# Minibinder variants against an actinomycete methylated-DNA--protein-cysteine methyltransferase

The target is methylated-DNA--protein-cysteine methyltransferase from Actinomycetes.

Target sequence: MGVSTTHETSDVSRRYRSVPTPVDDVLLLAEGEWLIGLYFANHRIPESEWGSLAGDDDPVLSPAVAQLDEYFAGLRQDFDLPLLPRGGALAESIWRLLLDIPYGTTTSYGAIATQLGDRSLAQQVGQAVGRNPIAIIIPCHRVIGADGSLTGFGGGLERKRILLGLEEPSAEDAGRLF

Starting binder sequence: QPPKFTKEEAERAADENQEYFMDLSEEYDETGSVEAVVRKFREYGFEEKYAYYFASYLRSMGADDLADEFLEVINQ

Predicted complex (target, then binder):
């Protein structure tokens, strides 16, 4: 049997959208069937890495834009998108744990490190939080210092305050029955 | 004697210097060497008070032992 199987290779092409949000324009990147990036305006991603501008019917970026709009409108708490955050094995494990942090809650760097089985990893958790390639959707803004400090978020302090503020129930909402 | 600062001042310093502080933390992750971190800190040309802001950044992440050792080495 010398038959060479024909490999189906997906045509991997990178595409982007720039999307206005309450935390300034964000850059969304997709590659193939995957969302690979959400970056704030302070990013340093060279335009040579963005690929082509996506059309309104992009199978990854169009749903991502719609869900992000819903999130900022207060109408969505969870994302249903195909994520492929790329990094080292430890960083990818950390980002996976971040996805489990519920909307409207926070945790600490040390708590994430303890979930990994080693509290001494706390500063490495901080690095993964700061280098999160798919901000907001992988909710790194929900990780705060044990003393309540807001350091370590790649989008900066002001954007972190806005995101956490969006996810906080208002005093009016906190009093609602249902 | 450590300088006095508020939590808000430390947060702003970390925010304004986020890439530098992340690079310093990565230097430790890569080398395991506080001396390498101190050397890189000095190469950035920070004023002395920023050593205490960086230590505060590390403590906010739960890396108290690293913060203590960094301050011990840089004050030698």
């Amino acid at each position: 049997m010398g038959v060479s199987t024909t490999h189906e290779t997906s045509d991997v092409s990178r595409r982007y959208r720039s999307v206005p949000t309450p935390v300034d324009d964000v850059l969304l990147l997709a590659e193939g069937e995957w969302l690979i990036g959400l970056y704030f305006a302070n990013h340093r991603i060279p335009e040579s890495e963005w690929g082509s501008l996506a059309g309104d019917d992009d199978p990854v970026l169009s749903p991502a834009v719609a869900q992000l709009d819903e999130y900022f409108a207060g109408l969505r708490q969870d994302f249903d998108l195909p994520l492929l955050p790329r990094g080292g094995a430890l960083a990818e494990s950390i980002w996976r744990l971040l996805l489990d942090i519920p909307y409207g809650t926070t945790t600490s760097y040390g708590a994430i490190a303890t979930q990994l089985g080693d509290r001494s990893l706390a500063q490495q958790v901080g690095q993964a939080v700061g280098r999160n390639p798919i901000a907001i959707i992988i909710p790194c803004h929900r990780v705060i210092g044990a003393d309540g400090s807001l350091t370590g978020f790649g989008g900066g302090l002001e954007r972190k305050r806005i995101l956490l503020g969006l996810e906080e129930p208002s005093a009016e909402d906190a009093g609602r029955l249902f | 004697q450590p300088p006095k600062f508020t939590k808000e001042e430390a947060e702003r310093a970390a925010d304004e210097n986020q890439e530098y502080f992340m690079d310093l933390s990565e230097e430790y992750d890569e080398t395991g060497s506080v001396e390498a971190v101190v050397r890189k800190f000095r190469e950035y040309g920070f004023e002395e008070k920023y050593a205490y802001y960086f230590a505060s950044y590390l403590r906010s992440m739960g890396a108290d032992d690293l913060a203590d050792e960094f301050l011990e080495v840089i004050n030698q």

All structures and outcomes described here are computational predictions, and none has been checked by experiment.

## p.Asp29Asn

The p.Asp29Asn mutation is predicted to be tolerated, with no appreciable change from the starting design. Asp29, in binder helix 1, hydrogen-bonds to target Gln123 and rests against Gln124. The neutral, similarly sized Asn keeps the Gln124 contact but loses the bond, suggesting that neither this bond nor the negative charge is essential. The starting design remains the parent.

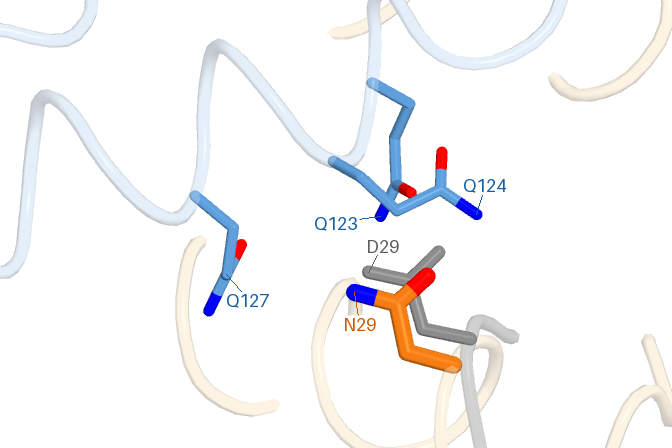
The p.Asp29Asn site beside target Gln123, Gln124 and Gln127, with the old side chain in gray, the new one in orange and target residues in blue. Throughout, dashed lines are the polar contacts of just the one model drawn; the text goes by what most predictions agree on, which may be fewer bonds.

## p.Glu11Leu/p.Tyr28Gly

The p.Glu11Leu/p.Tyr28Gly variant underperforms in silico. In helix 1, Glu11 lies against target Ser149 and Thr151 and hydrogen-bonds to the Leu150 backbone. Leu preserves the packing but has no polar group to form the bond. Tyr28 only grazes target Gln123, and Gly makes no stable contact and may weaken the helix. Binder Ser25 gains hydrogen bonds, while Ala14 loses target Thr151 and Asp29 loses its bond to Gln123. Either mutation could be responsible, and neither is retained.

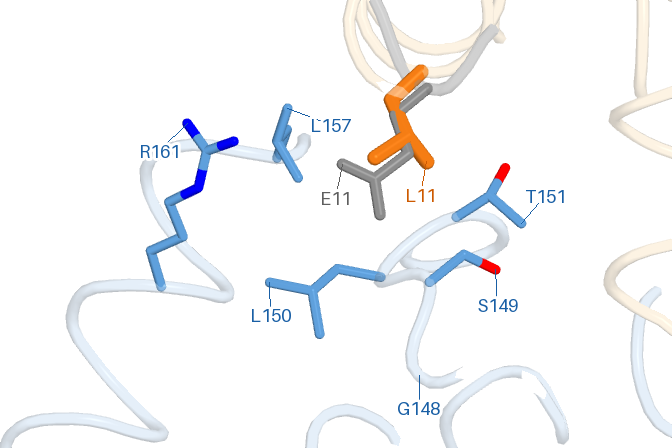
The p.Glu11Leu site with target Ser149, Leu150 and Thr151.

## p.Lys7Arg

With p.Lys7Arg, the prediction is essentially unchanged. Lys7, in helix 1, hydrogen-bonds to the backbone of target Asp147 and touches Ser149. Arg does both and also lies along Asp147 and Gly148. Either long, basic side chain appears to suit this loop, and the extra contact brings no evident benefit. The parent keeps Lys7.

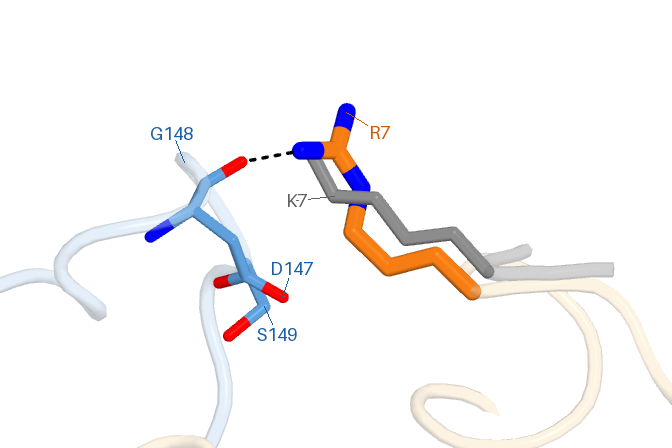
The p.Lys7Arg site with target Asp147, Gly148 and Ser149.

## p.Ser25Leu/p.Ser60Asp

Together, p.Ser25Leu and p.Ser60Asp are predicted to diminish binding. In helix 1, Leu25 rests against target Gln123 and Gln127 but forfeits the hydrogen bond that Ser made to Gln127. In helix 3, Asp60 preserves the serine's bond to target Thr151 but brings a negative charge close to Asp147. Binder Lys7 gains a salt bridge to Asp147, while Glu11 and Ala14 lose contact with Thr151. Charge repulsion and the lost Gln127 bond are both plausible causes, and the variant is dropped.

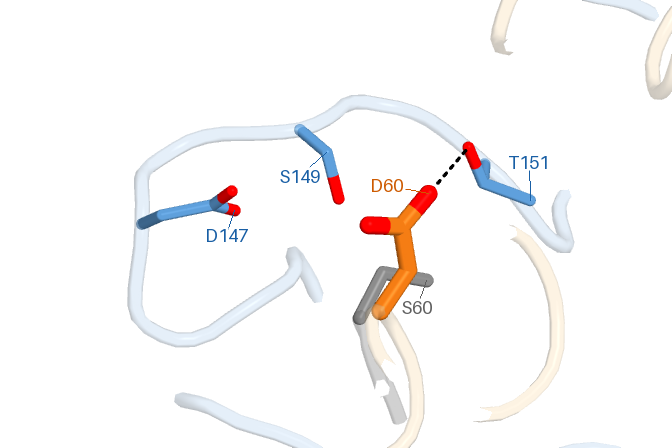
The p.Ser60Asp site with target Asp147, Ser149 and Thr151.

## p.Gln18His

The p.Gln18His variant comes out level with the parent in the prediction. Gln18, in helix 1, hydrogen-bonds to the backbone of target Phe153, whereas His lies against the flanking Gly152 and Gly154. Glycines leave the backbone accessible to a flat ring, so this packing may offset the lost bond. The mutation is not carried forward.

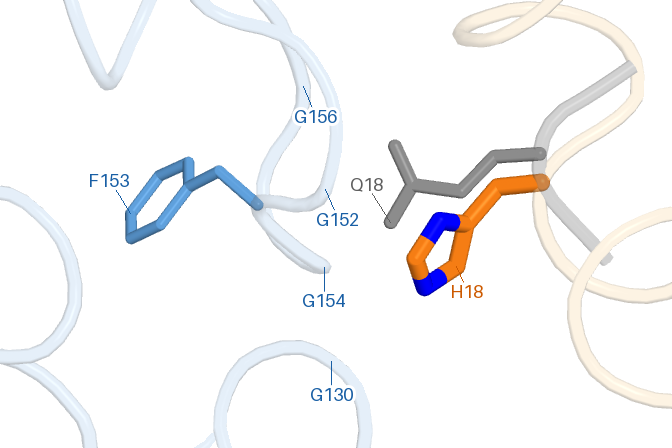
The p.Gln18His site with target Gly152, Phe153 and Gly154.

## p.Glu19Lys/p.Met61Ala

The p.Glu19Lys/p.Met61Ala pair is predicted to be severely damaging. In the parent, Glu19 of helix 1 forms a salt bridge with target Arg131, and Met61 of helix 3 sits against target Tyr109 and Gly126. The variant cannot be placed on the target with confidence, so its contacts are unknown. Lys would be expected to repel the arginine and Ala to remove hydrophobic packing, but their contributions cannot be separated. Both are discarded.

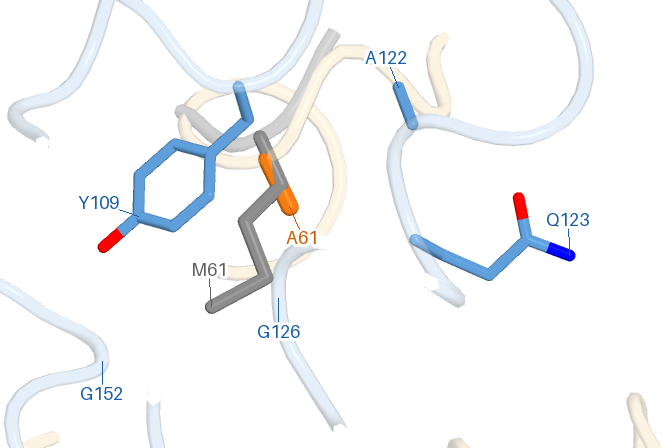
The p.Met61Ala site, with the variant superposed on the parent's pose, near target Tyr109, Ala122, Gln123 and Gly126.

## p.Glu11His

On its own, p.Glu11His falls far behind in the prediction. Like Leu before it, His still touches target Ser149 and Thr151 but lacks the hydrogen bond to the Leu150 backbone. Binder Lys7 also loses contact with Ser149, while Glu19 gains contact with target Arg44. The shared loss suggests that the Glu11 bond helps anchor helix 1, although the contacts do not explain why His fares so much worse. Glu11 stays.

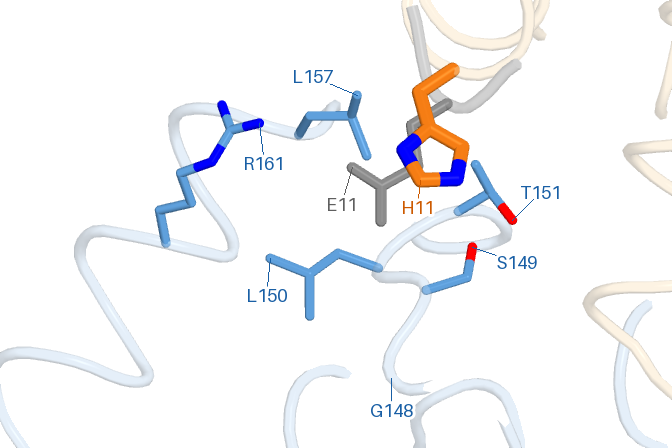
The p.Glu11His site with target Ser149, Leu150, Thr151 and Leu157.

## p.Asp29Thr

The p.Asp29Thr mutation is predicted to be advantageous. Thr retains the hydrogen bond to target Gln123 and the contact with Gln124, and adds a bond to Gln127. Binder Ser25 also gains a bond to Gln123, though it packs less against Gln127. A hydroxyl can both donate and accept hydrogen bonds, which suits glutamine amides. Since neutral Asn gave no gain, the extended network is a likelier explanation than charge removal. This variant becomes the parent.

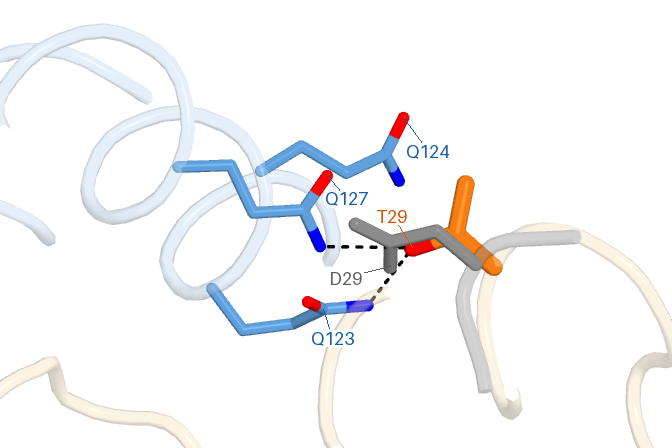
The p.Asp29Thr site with target Gln123, Gln124 and Gln127.

## p.Gln18Glu/p.Met61Trp

Combining p.Gln18Glu with p.Met61Trp is predicted to boost binding. At position 18, the hydrogen bond moves from the target's Phe153 backbone to that of Gly152. Trp61 keeps the methionine's contacts with target Tyr109 and Gly126 and extends to Gln123 and Gln127. Binder Met22 and Ser25 now pack against Gln127 and Tyr57 against Thr151, while Thr29 loses Gln124. The broad indole plausibly covers the helix surface around Gly126 more fully, but neither mutation is tested alone. Both enter the new parent.

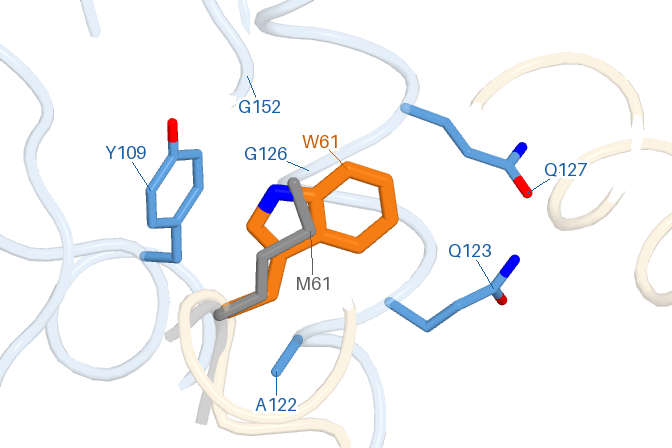
The p.Met61Trp site with target Tyr109, Gln123, Gly126 and Gln127.

## p.Ser60Ala

The p.Ser60Ala variant performs about as well as the parent in silico. In this background, Ser60 only brushes target Tyr109 and the loop from Gly145 to Thr151. Ala does much the same without reaching Asp147, so the hydroxyl appears dispensable. Binder Glu11 and Ala14 lose contact with Thr151, and Glu18 loses its bond to Gly152, at no evident net cost. The parent is unchanged.

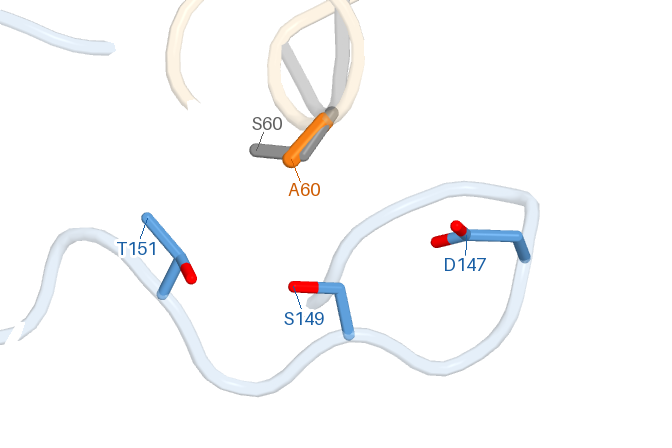
The p.Ser60Ala site with target Asp147, Ser149 and Thr151.

## p.Tyr20Lys/p.Ser60Ala

Pairing p.Tyr20Lys with p.Ser60Ala is predicted to be neutral. Neither Tyr nor Lys at position 20 of helix 1 engages the target consistently, and Ala60 remains peripheral. Binder Glu18 again loses its Gly152 bond, while Asp15 gains contact with target Gly156 and the Ser25 backbone bonds to Gln127. These shifts may balance, and the variant is not adopted.

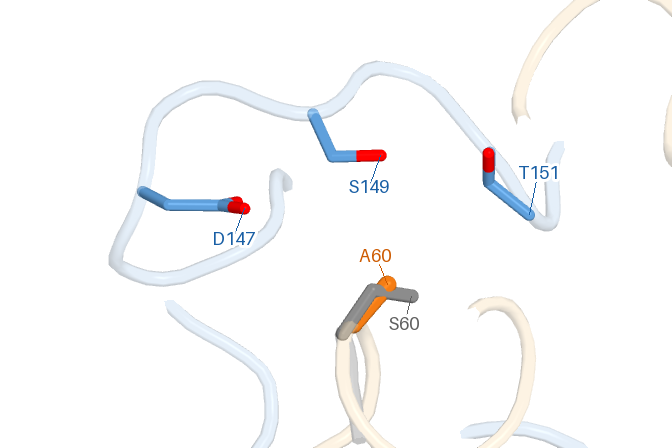
The p.Ser60Ala site in p.Tyr20Lys/p.Ser60Ala, with target Asp147, Ser149 and Thr151.

## p.Gln1Ser/p.Ser60Ala

The prediction puts p.Gln1Ser/p.Ser60Ala on a par with the parent. The binder's N-terminal residue makes no lasting target contact as either Gln or Ser. The contacts lost match those of p.Ser60Ala alone, and binder Lys7 regains contact with target Ser149. Neither mutation is kept.

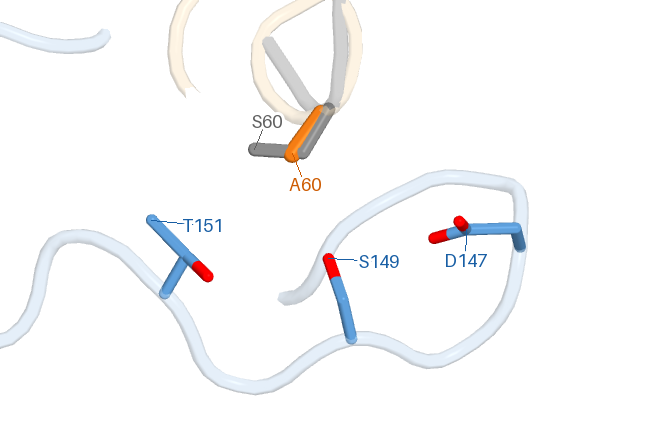
The p.Ser60Ala site in p.Gln1Ser/p.Ser60Ala, with target Asp147, Ser149 and Thr151.

## p.Ile74Ala

The p.Ile74Ala mutation is predicted to be tolerated, without benefit. Position 74, in helix 4, has no stable target contact before or after the side chain is shortened, which probably explains the indifference. The parent retains Ile74.

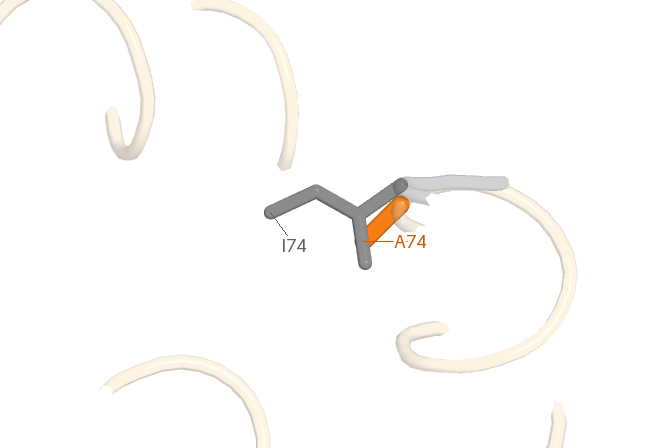
The p.Ile74Ala site, with no target residue near enough to be drawn.

## p.Glu18Leu/p.Leu66Phe

The p.Glu18Leu/p.Leu66Phe variant comes out behind in the prediction. Leu18 still touches target Gly152 but cannot hydrogen-bond to it, and Phe66, in helix 4, meets target Gln123 as Leu did. Despite gained contacts at binder Lys7, Asp15 and the Ser25 backbone, Ser25 loses its bond to Gln123 and its packing against Gln127, and Ala63 loses Gln123. The Gly152 bond also disappears in the neutral p.Ser60Ala variants, so its loss alone is an unlikely explanation. The bulkier Phe may disturb the Gln123 region, or Leu may be too nonpolar for position 18. The variant is set aside.

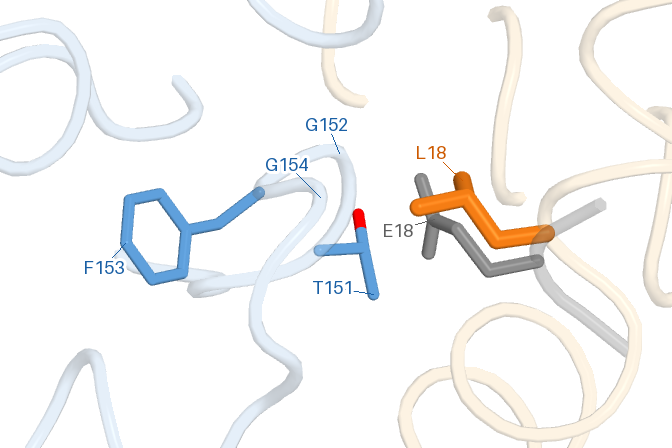
The p.Glu18Leu site with target Thr151, Gly152, Phe153 and Gly154.

## p.Tyr57Met/p.Ser60Ala

The p.Tyr57Met/p.Ser60Ala variant outperforms the parent in silico. In helix 3, Met57 packs against target Thr151 as Tyr did, and Ala60 only skirts the nearby loop. Binder Lys7 gains contact with Ser149, Asp15 gains Gly156, and the Glu26 backbone bonds to Gln127. The losses seen with p.Ser60Ala recur. Because that mutation alone is neutral, the gain probably comes from Met57, possibly in concert with Ala60. A flexible side chain may fit Thr151 better than a rigid ring, though the contacts do not establish this. Both mutations are retained.

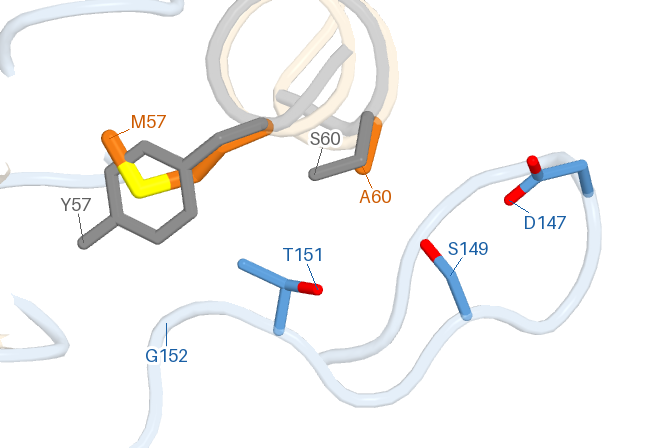
The p.Tyr57Met and p.Ser60Ala sites with target Asp147, Ser149, Thr151 and Gly152.

## Overall best design

The best design carries p.Gln18Glu/p.Asp29Thr/p.Tyr57Met/p.Ser60Ala/p.Met61Trp. It comes out far ahead of the starting design in the prediction, and its interface is modelled with confidence.

Final binder sequence: QPPKFTKEEAERAADENEEYFMDLSEEYTETGSVEAVVRKFREYGFEEKYAYYFASMLRAWGADDLADEFLEVINQ

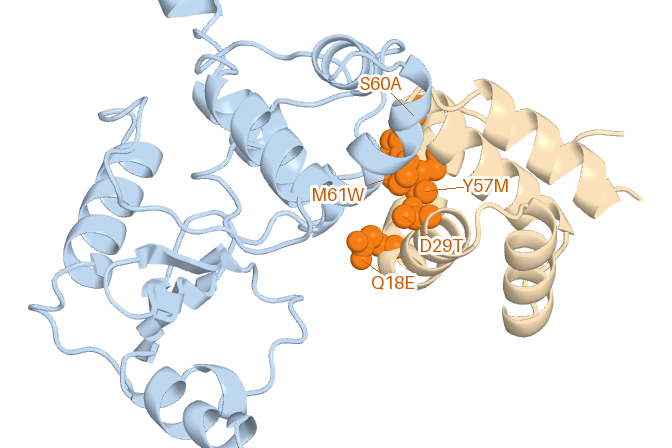
The whole final complex, with the target in pale blue, the binder in pale orange and side chains that differ from the start as orange spheres.

## What the predictions favor

Along the target's Asp147–Leu157 stretch, the predictions favor polar side chains that bond to the backbone: Lys or Arg at binder position 7 for Asp147, Glu11 for Leu150, and Asp15 for Leu157. Acidic residues face the target's arginines, with binder Glu19 pairing with Arg44 in the final model and Asp23 and Glu26 with Arg131.

At target Gln123 and Gln127, small hydroxyl-bearing residues are favored, namely binder Ser25 and Thr29. Nonpolar packing surrounds them, from binder Met22 against Gln127, Gly130 and Arg131, Trp61 across Tyr109 and Gly126, and Ala63 and Leu66 against Gln123. Near target Thr151, the preferred combination is binder Met57 with a small, uncharged residue at position 60. Positions 1, 20 and 74 appear to matter little.

The clearest change to avoid is replacing Glu11, particularly with His. Evidence from paired mutations only also argues against reversing the charge at 19, shortening 61, placing an acid at 60 near target Asp147, and introducing Leu at 18 or 25, Gly at 28 or Phe at 66.